# Nanobody design against a TfoX N-terminal domain

The target is a TfoX N-terminal domain-containing protein from an Actinomycetes bacterium.

Target sequence: MAATVEELFEEVATRLVAEGAERGRMLRSEGLKAGGRFFAFAKGHELVVKLPATRVRELVDCGAGEPFRSGGRVMKEWVTLRPSSSGALTHYVAEAREFVL

Starting nanobody, numbered sequentially along the chain: DVQLVESGGGLVNPGGSLRLSCAASGRTSNIFAMGWFRQAPGKEREFVVAIFKYDTTYDAVSLEGRFTISRDNAKNTVYLQINSLRPEDTAVYYCASIDRPYSSDILDPGAVDYWGQGTLVTVSS

Predicted structure:
């Protein structure tokens, strides 16, 4: 059975917490924080990460991601992704962590 | 519930390599992570490396990448490749498994659900 993004995220989160990241609840999901700032969470088959606005635009423009909305508002520094592998998910989460550090 | 059997320990020269194996049997479908700890004489059991259900890996930074984990799912077996062996790597190496994806610091031996009996690695001085 193929893993969901949420299952892959849990493995990566467990690793990152061992490396000093923090868990927290975000939008009814378990998320990750660095320095008190959220940078990633997952729900179902979607990974949501915080990235610079230019990077978000790149991902949306190439079709890798979709705009993230909260309260009907497009969040310029957040993007929804559907990584198909642990490696891809790890890459995006690490990029997001670096952004908020 | 889960049985873990290690093999591959022995005496090696410094700078050498060794591969340990850990075969899992029983209720292996519940395993979230498998990995290796080690215990040197007079010291507490310490984390070495782990592999998660969907192939994420994590190794202790202090070991400088000399310890690599891999898995053969057809055999329910994980392997620990130890390279550039040093006398301080002398220890009993324990296979470990964890069923609980949401609870704990995997560096903590207290988080481990099942242990193997251990296999001794001795690096000559």
């Amino acid at each position: 059975m193929a893993a969901t993004v949420e299952e892959l995220f849990e493995e990566v989160a467990t690793r990152l917490v061992a490396e000093g990241a923090e868990r927290g609840r975000m939008l009814r999901s378990e998320g990750l924080k660095a320095g008190g700032r959220f940078f990633a969470f997952a729900k179902g088959h979607e990974l949501v990460v915080k990235l610079p606005a230019t990077r978000v635009r790149e991902l949306v423009d190439c079709g890798a991601g979709e705009p993230f909305r909260s309260g009907g508002r497009v969040m310029k520094e957040w993007v929804t992704l559907r990584p198909s592998s642990s490696g891809a998910l790890t890459h995006y989460v690490a990029e997001a962590r670096e952004f908020v550090l | 519930d889960v049985q873990l059997v290690e093999s591959g320990g022995g005496l090696v020269n410094p700078g050498g390599s060794l591969r340990l194996s850990c075969a899992a049997s029983g209720r292996t479908s519940n395993i979230f992570a498998m990995g290796w700890f080690r215990q040197a004489p007079g010291k507490e059991r310490e984390f070495v490396v782990a592999i998660f259900k969907y192939d994420t890996t994590y190794d202790a930074v202090s070991l400088e990448g000399r310890f690599t984990i891999s898995r053969d799912n057809a055999k329910n077996t994980v392997y620990l490749q130890i390279n550039s062996l040093r006398p301080e790597d002398t220890a009993v190496y324990y296979c470990a498994s964890i069923d609980r994806p949401y609870s704990s610091d995997i560096l903590d031996p207290g988080a481990v659900d099942y242990w193997g009996q251990g296999t001794l690695v001795t690096v000559s001085s």

All structures and binding outcomes here come from computation, not measurement.

## CDR3 and CDR1

What happens when the nanobody takes Tyr102Lys, Ser104Ala and Asp105Ser? This mutant outperforms the starting design in silico and becomes the incumbent, the design carried forward. Tyr102 lies against target Glu10, whereas Lys102 makes a backbone hydrogen bond with target Arg23. Ser105 grazes target Val17 and Ala18, position 104 still lacks a stable contact, and binder Thr56 loses its hydrogen bond to target Ser86 and its backbone bond to Glu11. A more positive loop may suit the acidic target helix, but no single substitution can be credited.

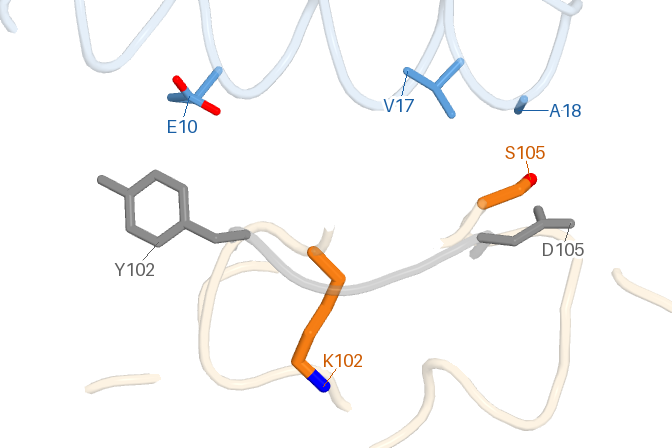
Tyr102Lys and Asp105Ser, with old side chains gray, new ones orange, and target Glu10, Val17 and Ala18 blue. In every panel, a dashed line is a polar contact in that particular model; the description keeps to bonds found in a majority of the models.

How do Phe32Leu and Pro101Ile fare together? The mutant underperforms the incumbent by a wide margin in silico and cannot be placed reliably on the target. Phe32 normally covers target Glu10, Glu11 and Thr14, while Pro101 meets Glu10. Losing either the flat aromatic face or proline's rigidity could unsettle this patch.

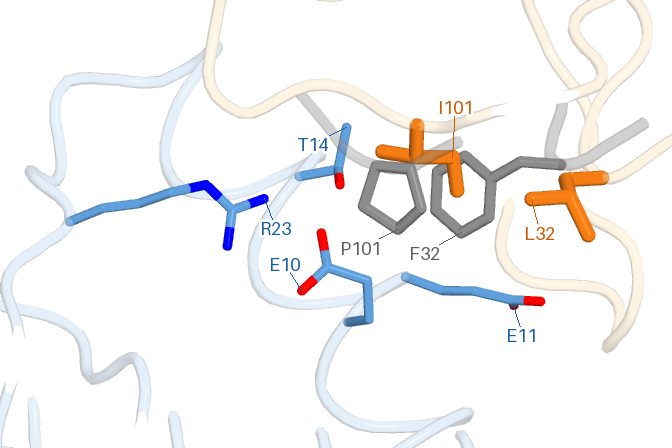
Phe32Leu and Pro101Ile beside target Glu10, Glu11, Thr14 and Arg23.

## CDR2 and its neighbors along the helix

What does Thr56Ile do? In silico, it underperforms. Threonine's hydrogen bond to target Glu11 gives way to packing against Glu11 and Ser86, and binder Lys102 loses its bond to target Arg23. The bulkier side chain may nudge the nanobody out of position.

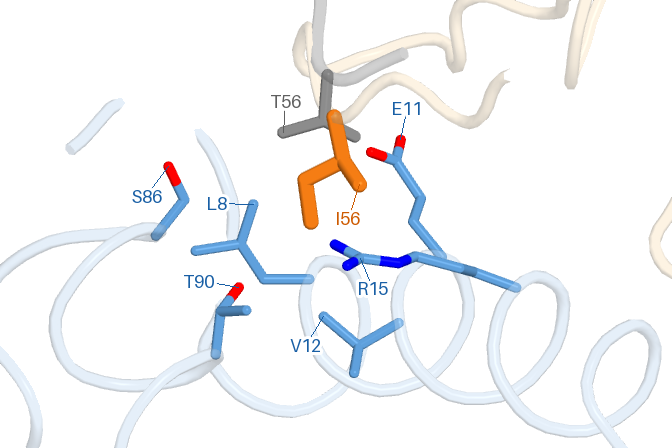
Thr56Ile with target residues including Glu11, Arg15 and Ser86.

What about Thr57Arg with Tyr58Arg? The pair greatly underperforms in silico, leaving no dependable model of the complex. In the incumbent, Tyr58 rests on target Arg15, Ala18 and Glu19, and Thr57 brushes Arg15. The arginines remove a ring and may be repelled by that same target arginine.

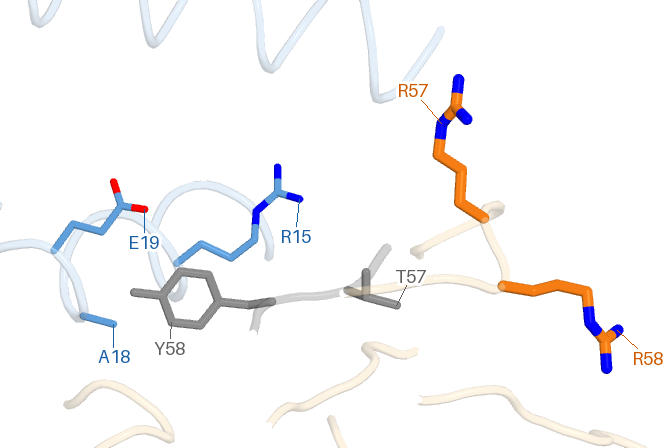
Thr57Arg and Tyr58Arg, overlaid on the earlier pose, with target Arg15, Ala18 and Glu19.

How does a mutant with Tyr54Arg, Tyr58Trp and Ile106Phe compare? It underperforms sharply in silico, and its placement is uncertain. Tyr54 ordinarily nestles against target Ala3, Glu7, Leu8 and Glu11 and hydrogen-bonds to Glu7, while Ile106 sits on target Thr14. Arginine might seem suited to those glutamates, but lost ring packing or added bulk at 58 and 106 could outweigh any attraction.

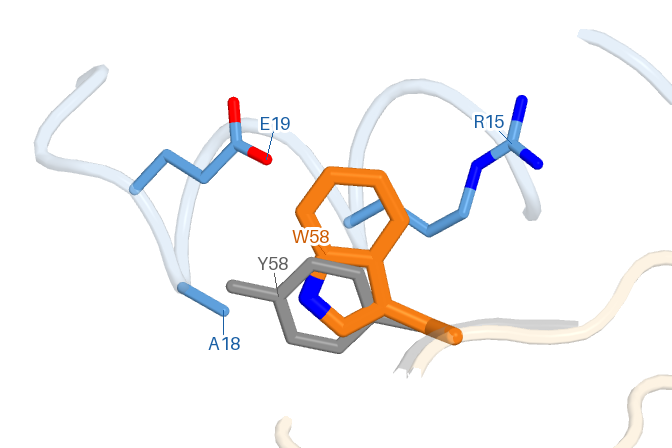
Tyr58Trp, overlaid on the earlier pose, with target Arg15, Ala18 and Glu19.

What follows from Lys102Ala and Leu107Ile? The incumbent outperforms this mutant in silico. Position 102 loses its backbone hydrogen bond to target Arg23, and Ile107 only skims target Ala18, where leucine packs. Isoleucine branches nearer the backbone and may reach less well, though either loss could be responsible.

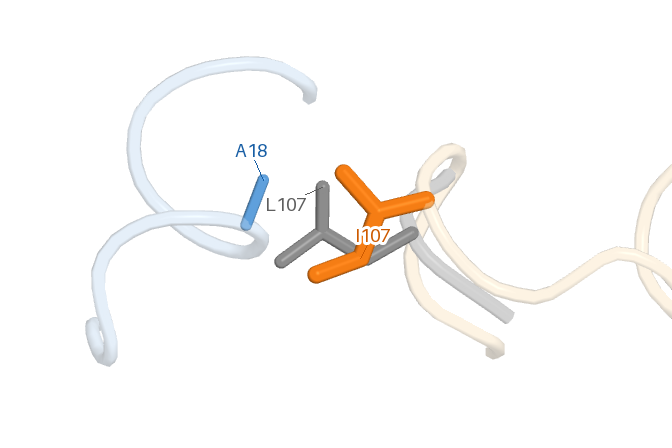
Leu107Ile beside target Ala18.

What is the effect of Phe32Arg with Ser103Lys? The mutant underperforms heavily in silico, with no clear binding arrangement. It gives up the ring lying across target Glu10, Glu11 and Thr14. It also puts a positive charge where Ser103 grazes target Val17 and Arg23, so repulsion may contribute.

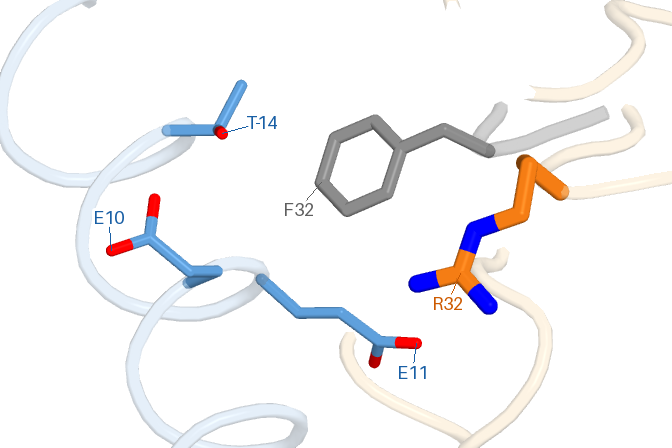
Phe32Arg with target Glu10, Glu11 and Thr14.

How do Tyr54Trp and Thr57Gln perform? Together they underperform severely in silico, and their new contacts cannot be trusted. Tryptophan is aromatic, but it is larger than tyrosine and lacks the hydroxyl suited to target Glu7. That seems a likelier cause than altering Thr57's light touch on target Arg15, although the two are not separated.

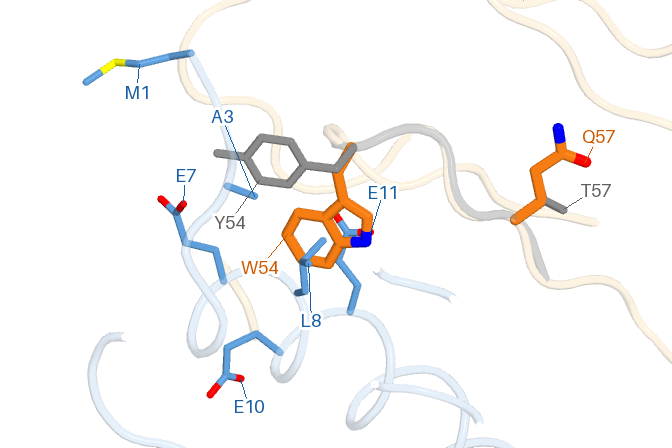
Tyr54Trp and Thr57Gln, overlaid on the earlier pose, with target residues including Ala3, Glu7, Leu8 and Glu11.

And Tyr54Asp alone? This mutant greatly underperforms in silico and finds no convincing position. Here the loss belongs to position 54. Aspartate is probably too short and polar to cover target Ala3 and Leu8, and it brings negative charge close to Glu7 and Glu11.

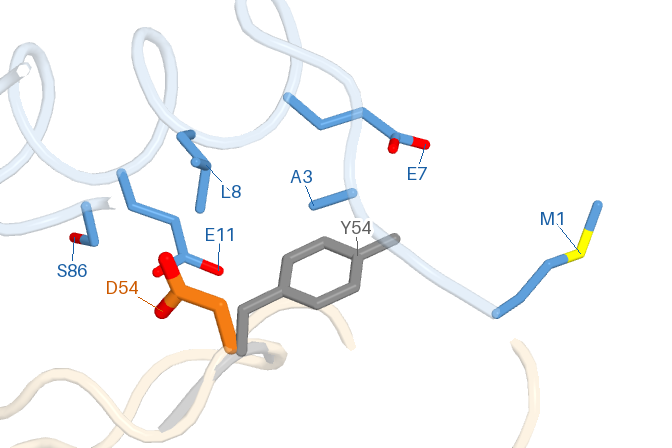
Tyr54Asp, overlaid on the earlier pose, near target Ala3, Glu7, Leu8 and Glu11.

What does Thr56Ala do? It outperforms the incumbent by a wide margin in silico and replaces it. The hydrogen bond to target Glu11 disappears, and alanine only brushes Glu11 and Arg15, so contacts alone do not explain the gain. Taken with Thr56Ile, the result suggests that a small side chain lets the surrounding loop settle against the helix.

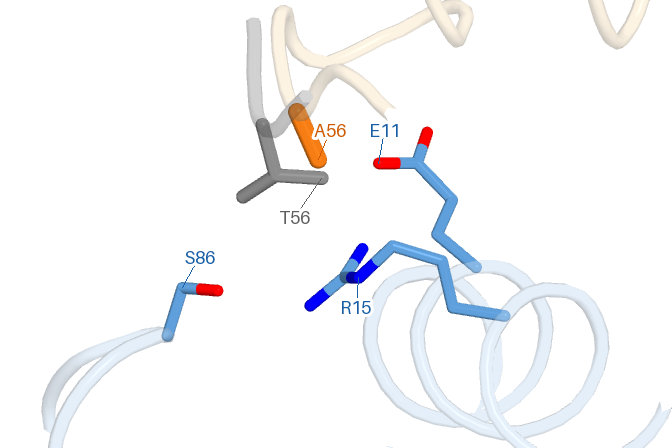
Thr56Ala with target Glu11, Arg15 and Ser86.

What comes of combining Lys53Arg, Tyr58Thr and Ile106Asn? In silico the mutant underperforms steeply, without a reliable complex. Arginine could in principle keep Lys53's backbone hydrogen bond to target Glu11. However, threonine is unlikely to span target Arg15, Ala18 and Glu19 as Tyr58 does, and asparagine offers target Thr14 less nonpolar surface.

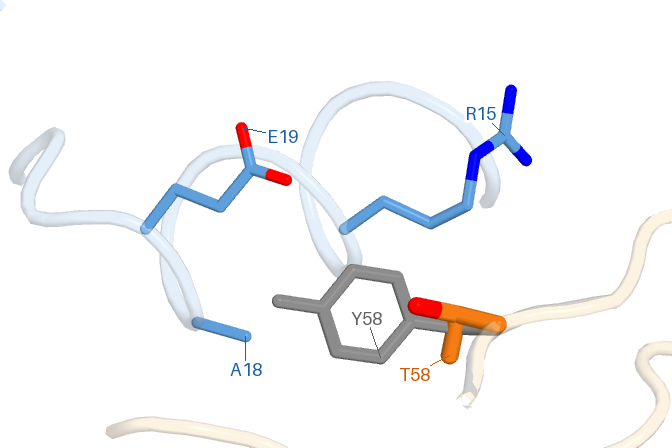
Tyr58Thr, overlaid on the earlier pose, with target Arg15, Ala18 and Glu19.

## The rim of the interface

How does Asp99Leu compare? It runs about level with the incumbent in silico and is not kept. Neither side chain holds a lasting contact with the target, which may be why trading a charge for a hydrophobic group matters so little.

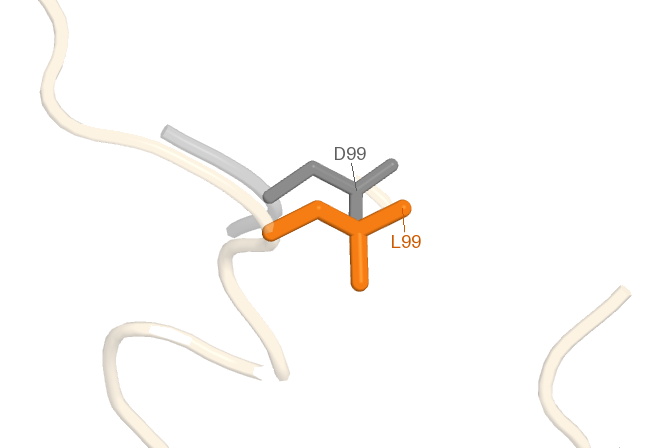
Asp99Leu, with no target residue near enough to draw.

What happens with Ala33Leu and Asp55Gly? The mutant outperforms the incumbent in silico, and both substitutions are carried forward. Leu33 just reaches target Thr14, where alanine has no stable contact, and position 55 grazes target Glu11 as before. Leucine may fill a gap, while glycine may ease the loop's turn or relieve repulsion from the acidic helix. Their separate shares are unknown.

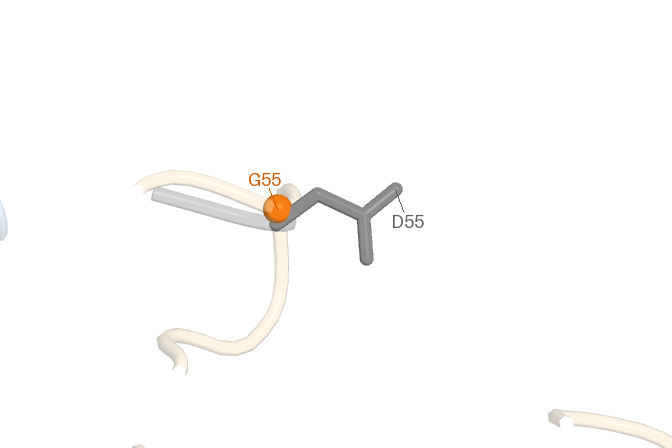
Asp55Gly, with no target residue near enough to draw.

## The aromatic contacts and the CDR3 flank

What do Tyr54Thr and Ser105Thr bring? They underperform by a large margin in silico, leaving the binding mode unresolved. Threonine retains a hydroxyl at 54 but probably cannot reach target Glu7 or cover Ala3 and Leu8. At 105, it adds a methyl group where serine skims target Val17 and Ala18.

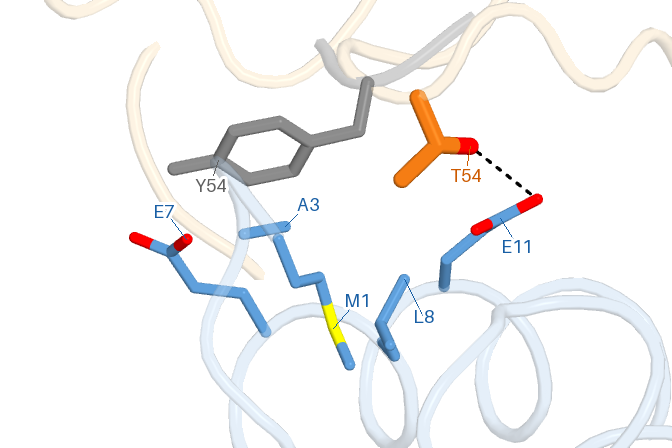
Tyr54Thr with target Met1, Ala3, Glu7, Leu8 and Glu11.

How does Phe32Arg fare alongside Ser105Gly? The incumbent far outperforms this mutant in silico, and no trustworthy placement emerges. Ser105 makes only glancing contacts, so suspicion falls on the loss of Phe32's packing against target Glu10, Glu11 and Thr14. The earlier Phe32 mutants agree, although each also carries another substitution.

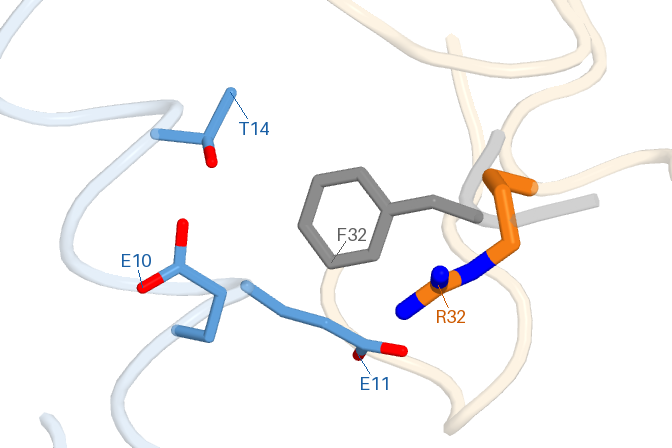
Phe32Arg beside target Glu10, Glu11 and Thr14.

What about Tyr58Trp by itself? It underperforms in silico. Tryptophan still lies against target Arg15 and Ala18 but loses tyrosine's packing on Glu19. The larger ring appears to fit this end of the helix less closely.

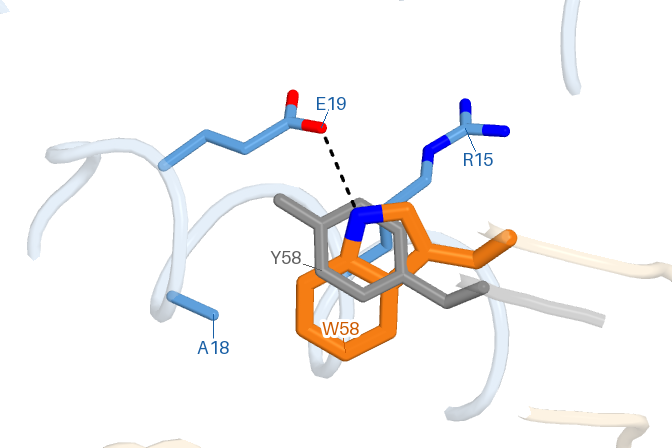
Tyr58Trp with target Arg15, Ala18 and Glu19.

Where do Ser105Phe and Leu107Ile leave the design? It underperforms drastically in silico, with no credible bound position. Leu107Ile already accompanies looser contact with target Ala18 in an earlier mutant that stays in place. The larger drop here may therefore reflect phenylalanine crowding target Val17 and Ala18, which serine only grazes.

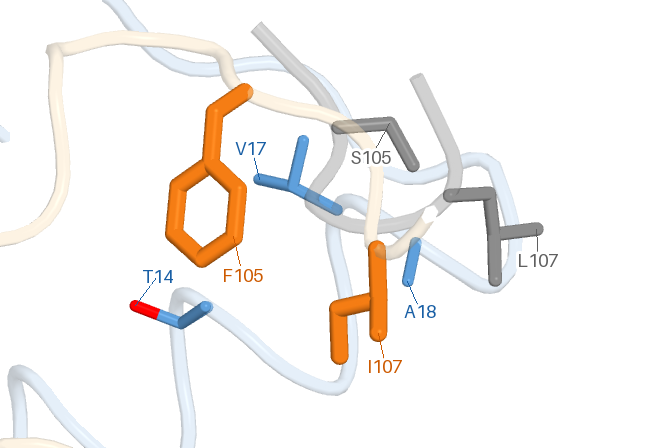
Ser105Phe and Leu107Ile with target Thr14, Val17 and Ala18.

How does Tyr54His with Ile106Pro turn out? This mutant underperforms in silico. His54 keeps the packing on target Ala3, Leu8 and Glu11 and the backbone bond to Glu11, but neither packs against nor bonds to Glu7. Pro106 retains target Thr14 and adds Ala18. The smaller ring at 54 seems a partial stand-in for tyrosine, though proline could also strain CDR3.

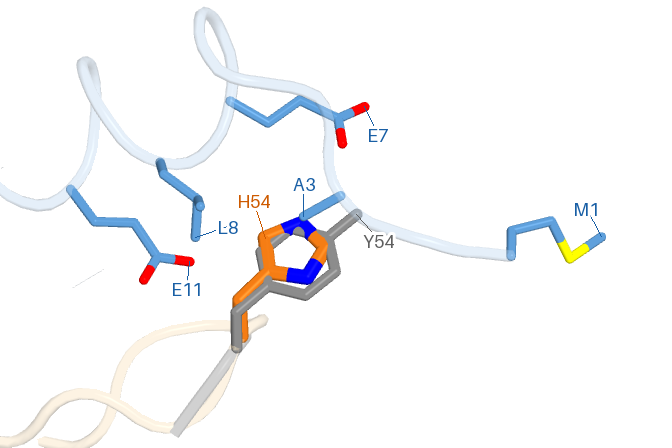
Tyr54His with target Met1, Ala3, Glu7, Leu8 and Glu11.

What results from Leu33Glu, Tyr58Phe and Lys102Gly? In silico, the combination greatly underperforms and cannot be positioned with confidence. Glu33 introduces an acid where leucine touches target Thr14, near the helix's glutamates. Phe58 removes the hydroxyl from the ring beside target Glu19, and glycine may loosen the loop that bonds to target Arg23. Any of these could contribute.

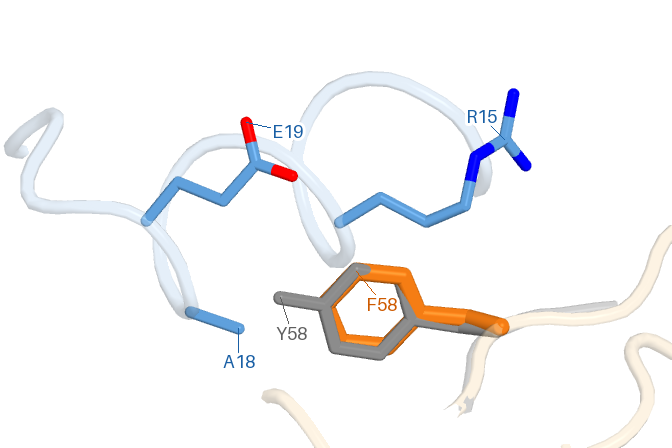
Tyr58Phe, overlaid on the earlier pose, with target Arg15, Ala18 and Glu19.

## The whole interface

The best design carries Ala33Leu, Asp55Gly, Thr56Ala, Tyr102Lys, Ser104Ala and Asp105Ser. It far outperforms the starting nanobody in silico, and its interface is predicted with confidence.

Final sequence: DVQLVESGGGLVNPGGSLRLSCAASGRTSNIFLMGWFRQAPGKEREFVVAIFKYGATYDAVSLEGRFTISRDNAKNTVYLQINSLRPEDTAVYYCASIDRPKSASILDPGAVDYWGQGTLVTVSS

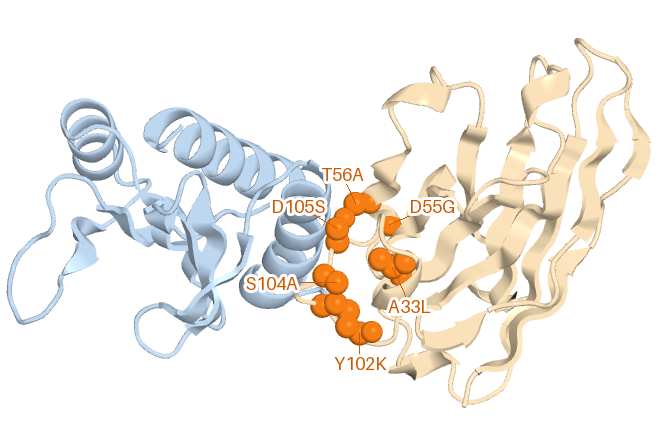
The final complex, with the target pale blue, the binder pale orange, and side chains that differ from the start as orange spheres.

The predictions favor aromatic rings laid along the target helix. Binder Tyr54 covers target Ala3, Glu7, Leu8 and Glu11 and hydrogen-bonds to Glu7, while binder Tyr58 spans target Arg15, Ala18 and Glu19. Single substitutions support tyrosine at both positions. Between them, binder Phe32 and Phe52 pack around target Glu11 and Thr14, although Phe32 is changed only in combinations and Phe52 is untested.

Around these rings, the models favor backbone hydrogen bonds from binder Lys53 and Tyr54 to target Glu11, and from binder Lys102 to target Arg23. The binder's nonpolar Pro101, Ile106 and Leu107 meet target Glu10, Thr14 and Ala18, respectively. Position 56 does best when small, with alanine giving the only gain traced to a single substitution.

Removing the binder's acids at 55 and 105 accompanies predicted gains, but positive charge appears to be no replacement for packing. The predictions argue against aspartate at 54, bulk at 56 and probably 105, and trading the contact rings for arginine, tryptophan or short polar side chains.